Client: The target is H/ACA ribonucleoprotein complex subunit 2.

Target sequence: MADDTNAAWPIADEALSQQLLDLVQSATHYRQLKKGANETTKTLNRGTSELVILAADTTPLPIILHLPLLCEDKNVPYVYVPSKLALGRATGVSRPVIAASITTNEASDLMPQIRAIKVQVERLMI

Starting binder: SPRDNLLELAEELANATGDKSPILRKLIAIFKHRIRKAKRLIKRLERIVAGPDGTENAVKRLAFWKFVLREFEEELRELEAELAQ

Folding the sequences together gives this model.
Amino acid sequence: MADDTNAAWPIADEALSQQLLDLVQSATHYRQLKKGANETTKTLNRGTSELVILAADTTPLPIILHLPLLCEDKNVPYVYVPSKLALGRATGVSRPVIAASITTNEASDLMPQIRAIKVQVERLMI
Amino acid sequence: SPRDNLLELAEELANATGDKSPILRKLIAIFKHRIRKAKRLIKRLERIVAGPDGTENAVKRLAFWKFVLREFEEELRELEAELAQ
């Protein structure tokens, strides 16, 4: 009888999702984006990930659940956007992207925007 | 800690033509490691929920990870049953 609380948690609302996709597009331009589950894992293990974005329409969703678990272990914020096609387009590709990692670069002009979005994501978790 | 190469091993298992036991043992090790980490996280989240940071979002976070733990445990049971065949 007990049911799933949410197959994808935390999920960004429409406004935050658009801000996340805009940030992913900017991060791609700054070469501060790694896409795909394997590349995301590498950034988390290396400690270079600032924020992880996941796609809630990943099928079957459990294939990426190790990524939120690793984010919790590494204390990196993570959040789902609704569409893997939209995430793919934000990275400059026409194919789906199920996971993306925004990477740190302390010299980058993008870092203040990354930090601002991280605060919004963190508020979803407490 | 073991490298989590679940998708590679699942594909290898699907294509196996001989003894599957070595592949199954690697998959079982991955899920045992995931389960250990998830249980540790849940224990931490239970303390957060019981304390001053026990917000509605903290309760949702705990509930989500309990669901994920159930999914990992079910997968482990299926792999162990397959190994025993």
């Amino acid at each position: 009888m007990a049911d799933d609380t949410n197959a994808a948690w935390p999920i960004a609302d429409e406004a935050l999702s658009q801000q996340l996709l805009d940030l992913v597009q900017s991060a791609t331009h700054y070469r501060q984006l790694k896409k795909g589950a394997n590349e995301t894992t590498k950034t988390l293990n290396r400690g270079t990930s600032e924020l992880v974005i996941l796609a809630a329409d990943t099928t079957p969703l459990p294939i990426i659940l190790h990524l939120p678990l690793l984010c919790e272990d590494k204390n990196v914020p993570y959040v789902y956007v609704p569409s893997k096609l939209a995430l793919g387009r934000a990275t400059g590709v026409s194919r789906p992207v199920i996971a993306a990692s925004i990477t740190t670069n302390e010299a980058s002009d993008l870092m203040p925007q990354i930090r601002a979005i991280k605060v919004q994501v963190e508020r979803l978790m407490i | 800690s073991p490298r989590d190469n679940l998708l590679e091993l699942a594909e290898e298992l699907a294509n196996a033509t001989g003894d599957k036991s070595p592949i199954l043992r690697k998959l079982i090790a991955i899920f045992k490691h995931r389960i250990r980490k998830a249980k540790r996280l849940i224990k931490r989240l239970e303390r957060i929920v019981a304390g001053p940071d026990g917000t509605e979002n903290a309760v949702k976070r705990l509930a989500f990870w309990k669901f994920v733990l159930r999914e990992f445990e079910e997968e482990l049971r299926e792999l162990e049953a397959e190994l025993a065949q």

Consultant: All structures and binding changes here are computational predictions, not laboratory observations.

Client: The first trial is R34L/R61Y. Binder Arg34 hydrogen-bonds to target His66 and touches Leu69, while binder Arg61 lies against target Trp9 and forms a salt bridge with Glu72. What happens?

Consultant: Predicted affinity decreases sharply, and no reliable binding arrangement emerges. Losing both arginines' polar contacts may be responsible, but the swaps cannot be judged separately.

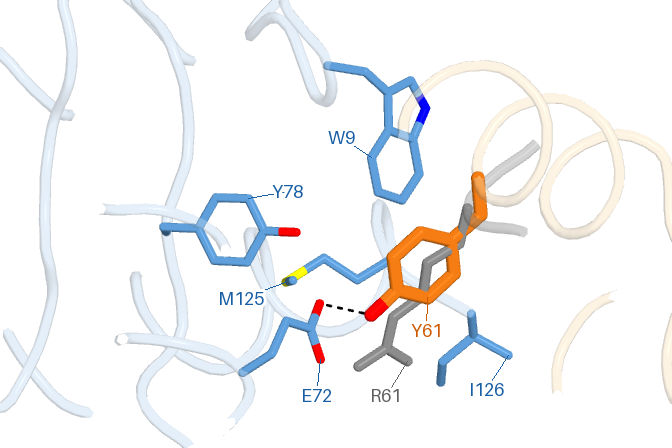
R61Y near target Trp9 and Glu72, with the old side chain gray, the new one orange and target residues blue. Throughout, dashed lines are the polar contacts of just the one model drawn; the text counts only contacts that most of the models share.

Client: What about R34Y/V68M? Binder Arg34 meets target His66 and Leu69, and binder Val68 touches target Leu65.

Consultant: The pair is predicted to weaken binding. Both new residues keep those neighbors, but the hydrogen bond to His66 disappears, which may contribute.

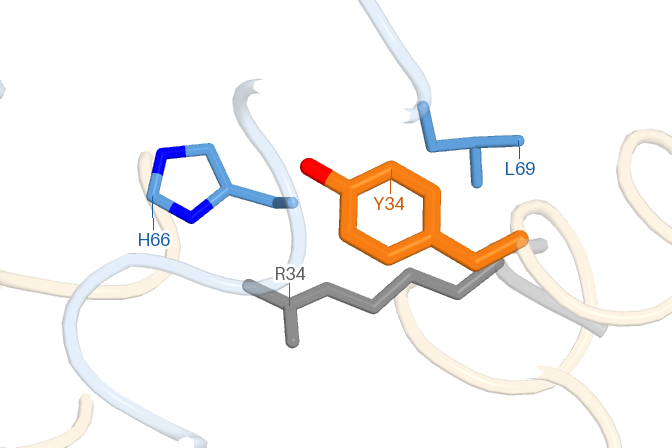
R34Y beside target His66 and Leu69.

Client: A38V/R61W changes binder Ala38, which grazes target Leu69, and binder Arg61, the partner of target Trp9 and Glu72.

Consultant: It comes out behind in the prediction. Valine rests on Leu69 and tryptophan on Trp9, but the binder shifts, losing the Glu72 salt bridge and its hydrogen bond to target His66. Added bulk apparently fails to repay those polar contacts.

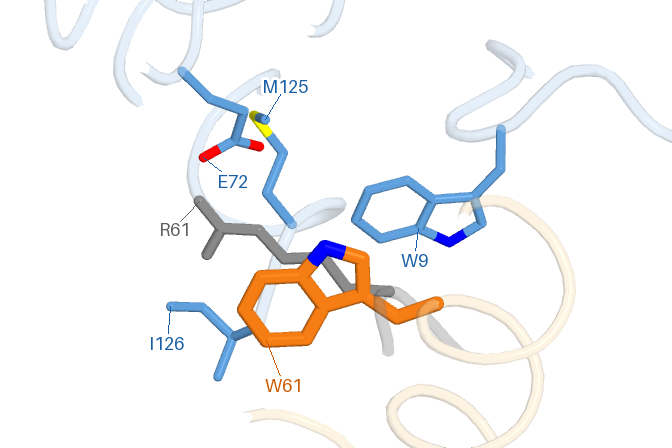
R61W with target Trp9 and Glu72.

Client: And F67G? Phe67, in the binder's third helix, has no consistent contact with the target.

Consultant: This swap is predicted to strengthen binding and joins the parent sequence, the best design so far and the base for further swaps. Glycine makes no steady contact either, so the contacts do not explain the gain.

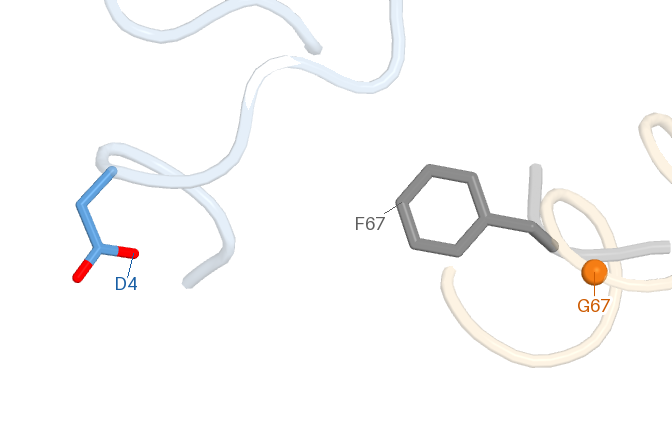
F67G with target Asp4.

Client: Next is R61D/W65F. Binder Arg61 touches target Trp9, Glu72 and Met125. Binder Trp65 covers target Pro68, Leu69 and Glu72, hydrogen-bonding to Glu72 and Tyr78.

Consultant: Predicted affinity decreases greatly. The binder sits differently, with Asp61 pairing with target Arg123 and Phe65 against target Arg123 and Ile126. Repulsion between aspartate and Glu72 could disfavor the earlier arrangement.

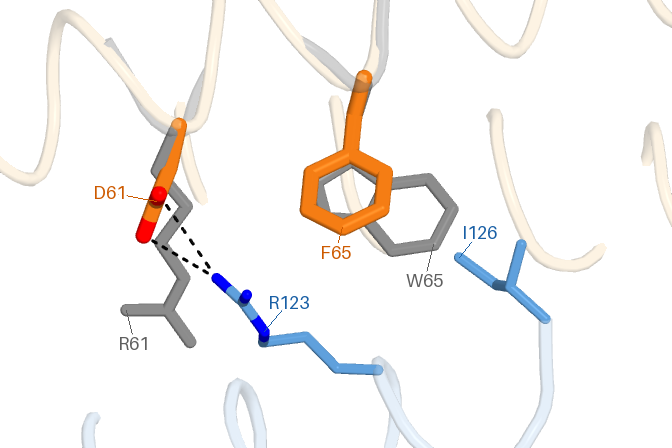
W65F and R61D near target Arg123 and Ile126, with the old binder laid onto the new pose.

Client: How does A38V do alone, where the binder's alanine just reaches target Leu69?

Consultant: Predicted binding is essentially unchanged, and the parent sequence keeps alanine. Valine meets Leu69 more fully, while binder Trp65 loses its hydrogen bond to target Tyr78. This suggests that R61W was the costly half of A38V/R61W.

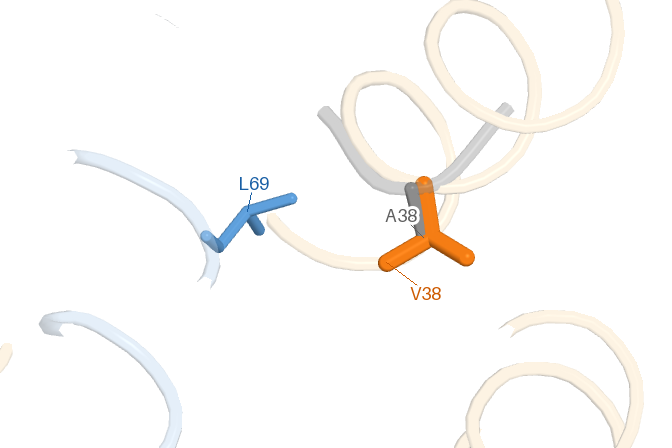
A38V beside target Leu69.

Client: L41Y/R61W replaces binder Leu41, which leans on target Glu72, and binder Arg61, which pairs with that glutamate.

Consultant: It comes out far behind in the prediction, with no dependable placement on the target. Two large rings may crowd Glu72 while removing its charge partner.

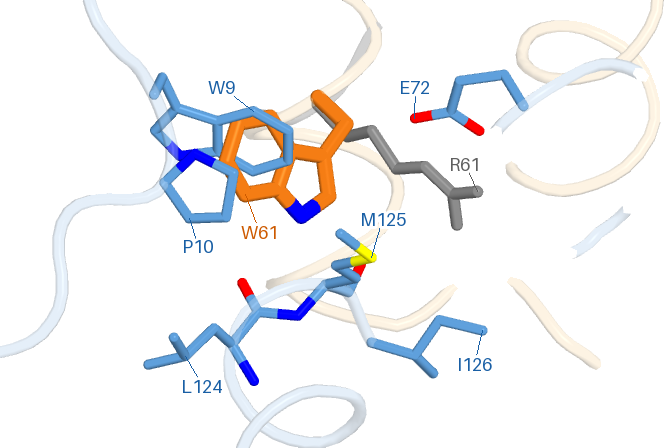
R61W near target Trp9 and Glu72, with the variant laid onto the earlier design's pose.

Client: What of R3L/V68E? Binder Arg3 hydrogen-bonds to target Asn38, and binder Val68 now only brushes target Leu65.

Consultant: These swaps are predicted to diminish binding. Leucine finds no steady partner, and glutamate only skims target Asn6 and Leu65. The lost hydrogen bond or a charge beside a nonpolar side chain could be the cost.

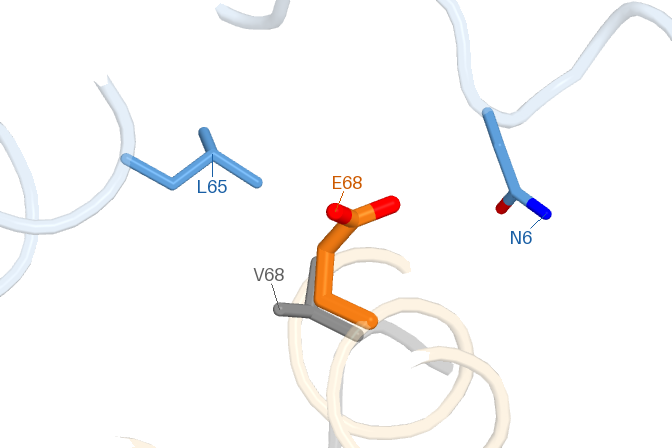
V68E with target Asn6 and Leu65.

Client: A58Q alters a binder alanine in light contact with target Met125 and Ile126.

Consultant: Predicted affinity decreases. Glutamine hydrogen-bonds to the Met125 backbone, but binder Thr55 and Asn57 lose packing against the target's last residues. The longer side chain may displace its neighbors.

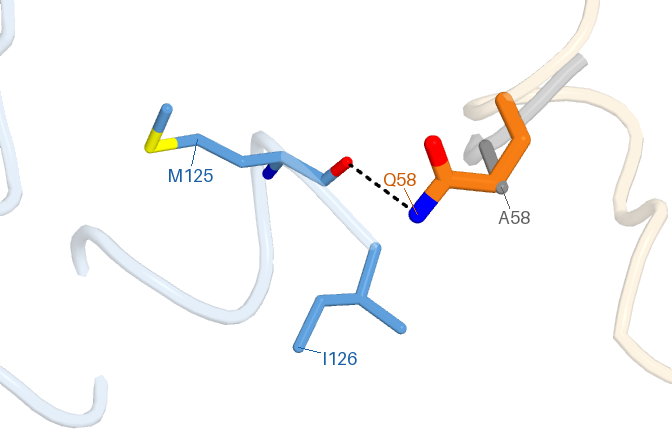
A58Q beside target Met125 and Ile126.

Client: And L7V/T55S? Binder Leu7 rests on target Ile63, and binder Thr55 on target Ile126.

Consultant: The pair comes out behind in the prediction. Valine still reaches Ile63, but serine scarcely meets Ile126. Each swap removes a carbon, plausibly thinning the nonpolar contact.

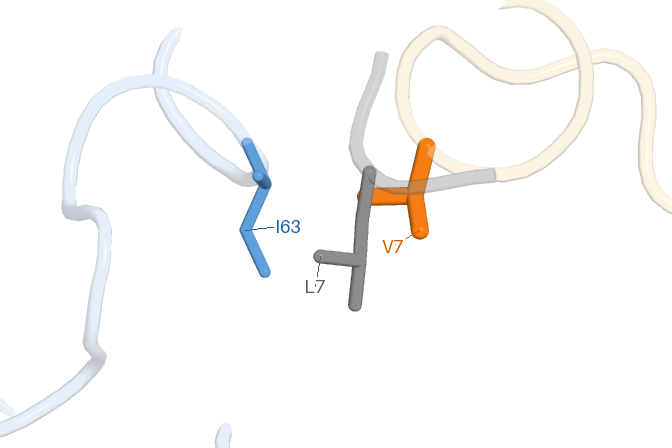
L7V beside target Ile63.

Client: R61H/W65F replaces binder Arg61, on target Trp9, Glu72 and Met125, and binder Trp65, which covers target Pro68 and Leu69 and hydrogen-bonds to Glu72 and Tyr78.

Consultant: This is predicted to boost binding, and both swaps enter the parent sequence. The binder shifts, with histidine against Trp9 and hydrogen-bonded to Glu72, and phenylalanine over Pro68, Leu69 and Glu72. Only position 61 differs from R61D/W65F, so histidine is favored over aspartate, probably because it can donate a hydrogen bond to the glutamate. Phenylalanine's own contribution remains unclear.

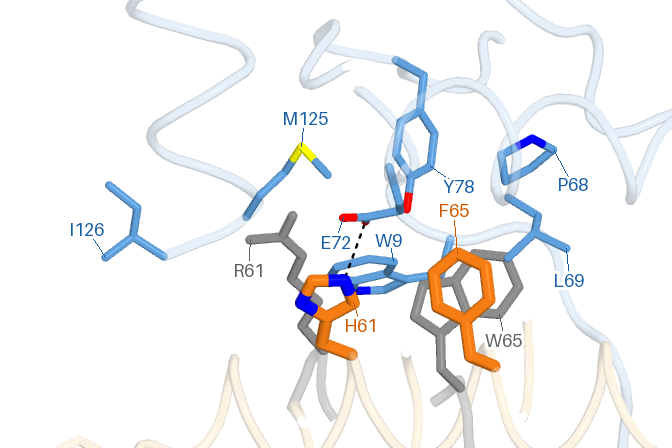
W65F and R61H among target Trp9, Pro68, Leu69 and Glu72.

Client: What does R70W/E71L do? Binder Arg70 grazes target Thr5, and binder Glu71 lies against target Pro62 and Leu65.

Consultant: It is predicted to weaken binding. Tryptophan finds no lasting contact, and leucine only brushes Pro62 and Leu65. The added hydrophobic surface seems to go largely unused.

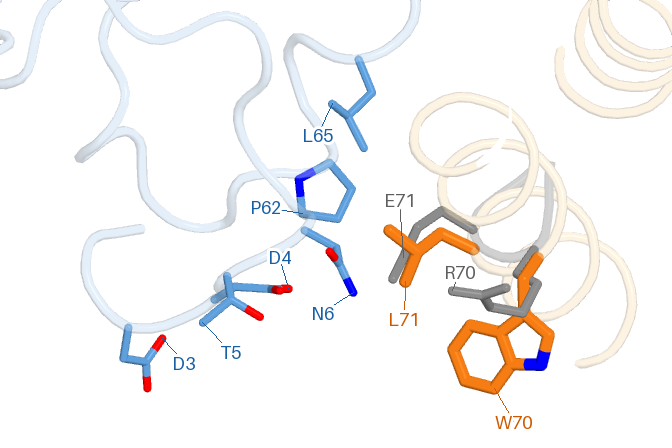
E71L and R70W with target Thr5, Pro62 and Leu65.

Client: Then L7I/R34K. At this point binder Leu7 lightly touches target Asn38, and binder Arg34 rests on target His66 without a hydrogen bond.

Consultant: Predicted affinity increases, and the parent sequence takes both swaps. Isoleucine settles against target Ala37 and Asn38, while lysine touches His66 and hydrogen-bonds to it. Binder Asn57 also gains a hydrogen bond to target Trp9. Closer packing, the new hydrogen bonds or both could account for the gain.

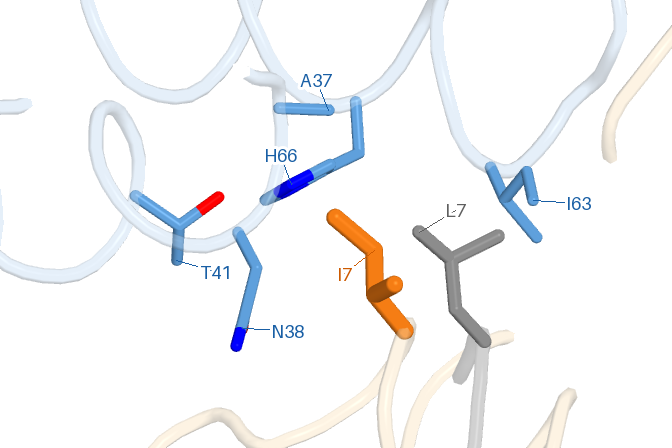
L7I near target Ala37 and Asn38.

Client: K37N changes binder Lys37, which lies along target Leu69 and forms a salt bridge with Asp73.

Consultant: That is predicted to diminish binding greatly. Asparagine keeps the Leu69 contact but loses the salt bridge, and binder Lys34 loses its hydrogen bond to target His66. Pairing with Asp73 probably takes a long, positively charged side chain.

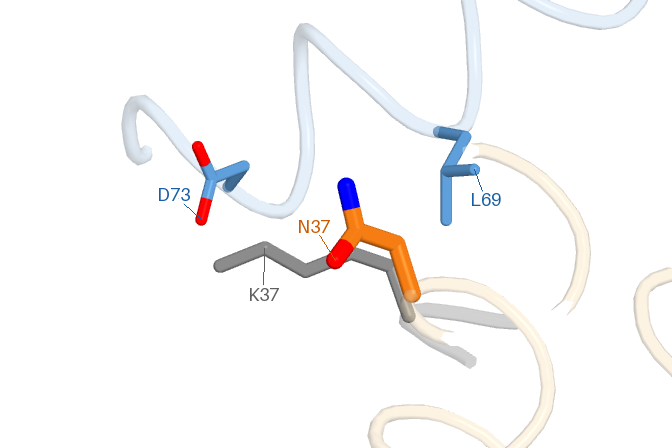
K37N beside target Leu69 and Asp73.

Client: How about H61K? Binder His61 sits against target Trp9 and hydrogen-bonds to Glu72.

Consultant: It comes out far behind in the prediction, although lysine touches Trp9 and forms a salt bridge with Glu72. Binder Asn57 loses its hold on Trp9, and binder Phe64 leaves target Asn6. The compact histidine ring may support the surrounding contacts better than a flexible chain.

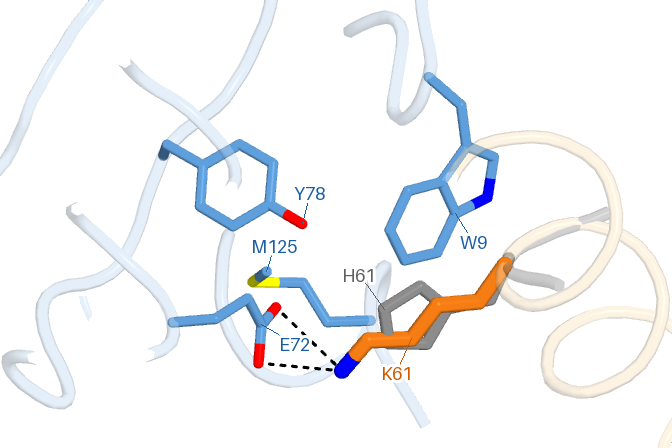
H61K with target Trp9 and Glu72.

Client: And K60E/F65N? Binder Lys60 skims target Trp9, while binder Phe65 contacts target Pro68, Leu69, Glu72 and Tyr78.

Consultant: Predicted affinity decreases steeply, and the binder's position becomes uncertain. A small polar residue probably cannot cover the ring's patch, though the charge reversal may also matter.

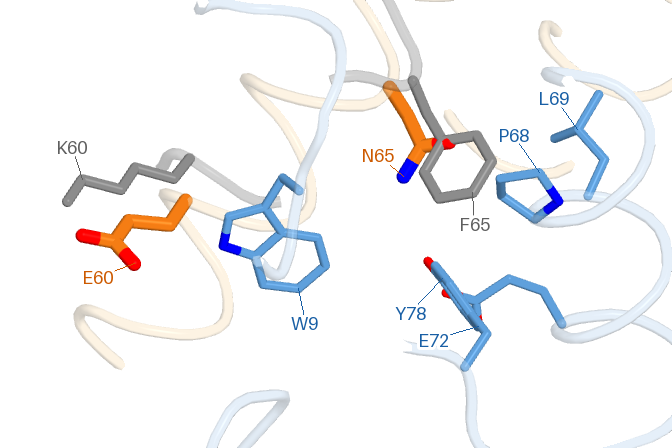
F65N and K60E with target Trp9, Pro68, Leu69 and Tyr78.

Client: L41P/F65Y changes binder Leu41, against target Glu72, and binder Phe65, on that same patch around target Pro68.

Consultant: The pair is predicted to weaken binding severely, with no trustworthy bound arrangement. Proline may disrupt the binder's second helix, or tyrosine's hydroxyl may fit poorly; this trial cannot distinguish them.

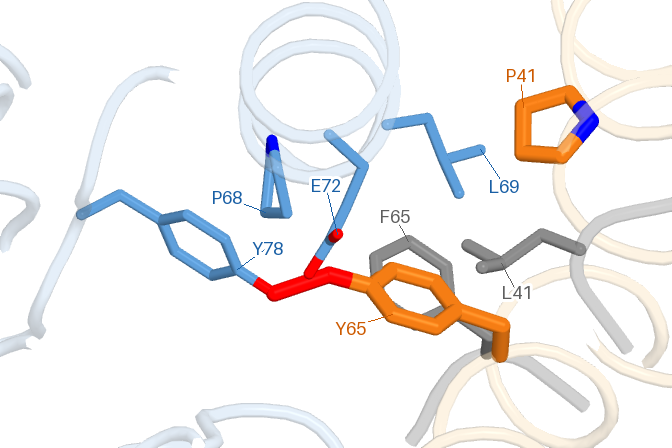
F65Y and L41P near target Pro68, Leu69, Glu72 and Tyr78.

Client: What about H61R, putting arginine where the binder's histidine meets target Trp9 and Glu72?

Consultant: It comes out behind in the prediction, though less so than lysine. Arginine touches Trp9 and forms a salt bridge with Glu72, but elsewhere the binder loses some packing and the hydrogen bond to target His66. Shape seems to matter here beyond charge pairing.

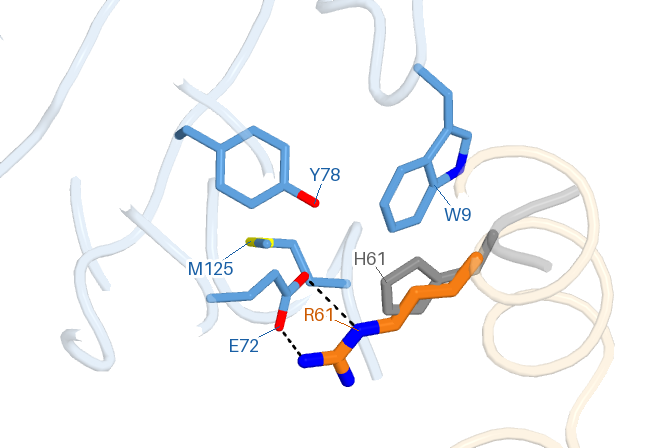
H61R beside target Trp9 and Glu72.

Client: Which design stands best overall?

Consultant: The one carrying L7I/R34K/R61H/W65F/F67G. It comes out far ahead of the start in the prediction, with a confidently modelled interface.

Final binder: SPRDNLIELAEELANATGDKSPILRKLIAIFKHKIRKAKRLIKRLERIVAGPDGTENAVKHLAFFKGVLREFEEELRELEAELAQ

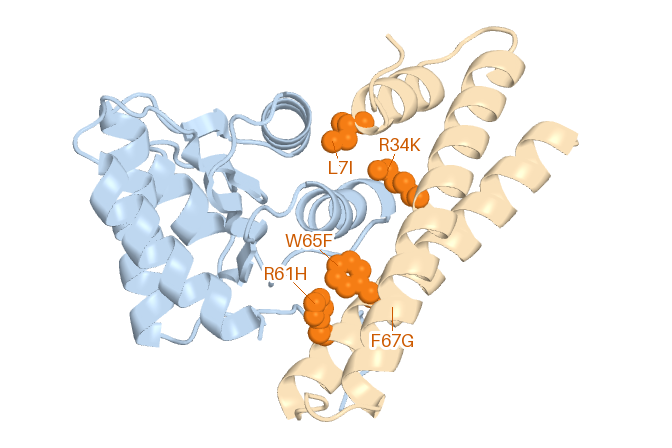
The final complex, with the target pale blue, the binder pale orange and side chains that differ from the start as orange spheres.

Client: What does this target want from a binder?

Consultant: The predictions favor nonpolar packing flanked by well-fitted polar partners. On the binder's third helix, they favor histidine at 61, touching target Trp9 and hydrogen-bonding to Glu72, together with phenylalanine at 65 over target Pro68, Leu69 and Tyr78. Binder Asn57, Phe64 and Phe72 also make broad modelled contacts, though no trial varies them.

On the second helix, the predictions favor a long positive side chain at 37 for target Asp73, with leucine retained at 41 beside target Glu72. Binder Lys34, a hydrogen-bond donor to target His66, is favored jointly with the branched, nonpolar Ile7 on the first helix. Small residues are preferred at binder positions 58 and 67, the latter for no evident reason.

The predictions argue against removing the charge at 37 or replacing His61, even with a residue that offers a salt bridge. From paired swaps, and so less certainly, they also disfavor an acid or bulky ring at 61, a small polar residue at 65, proline at 41, and added hydrophobic groups that find little target surface to cover.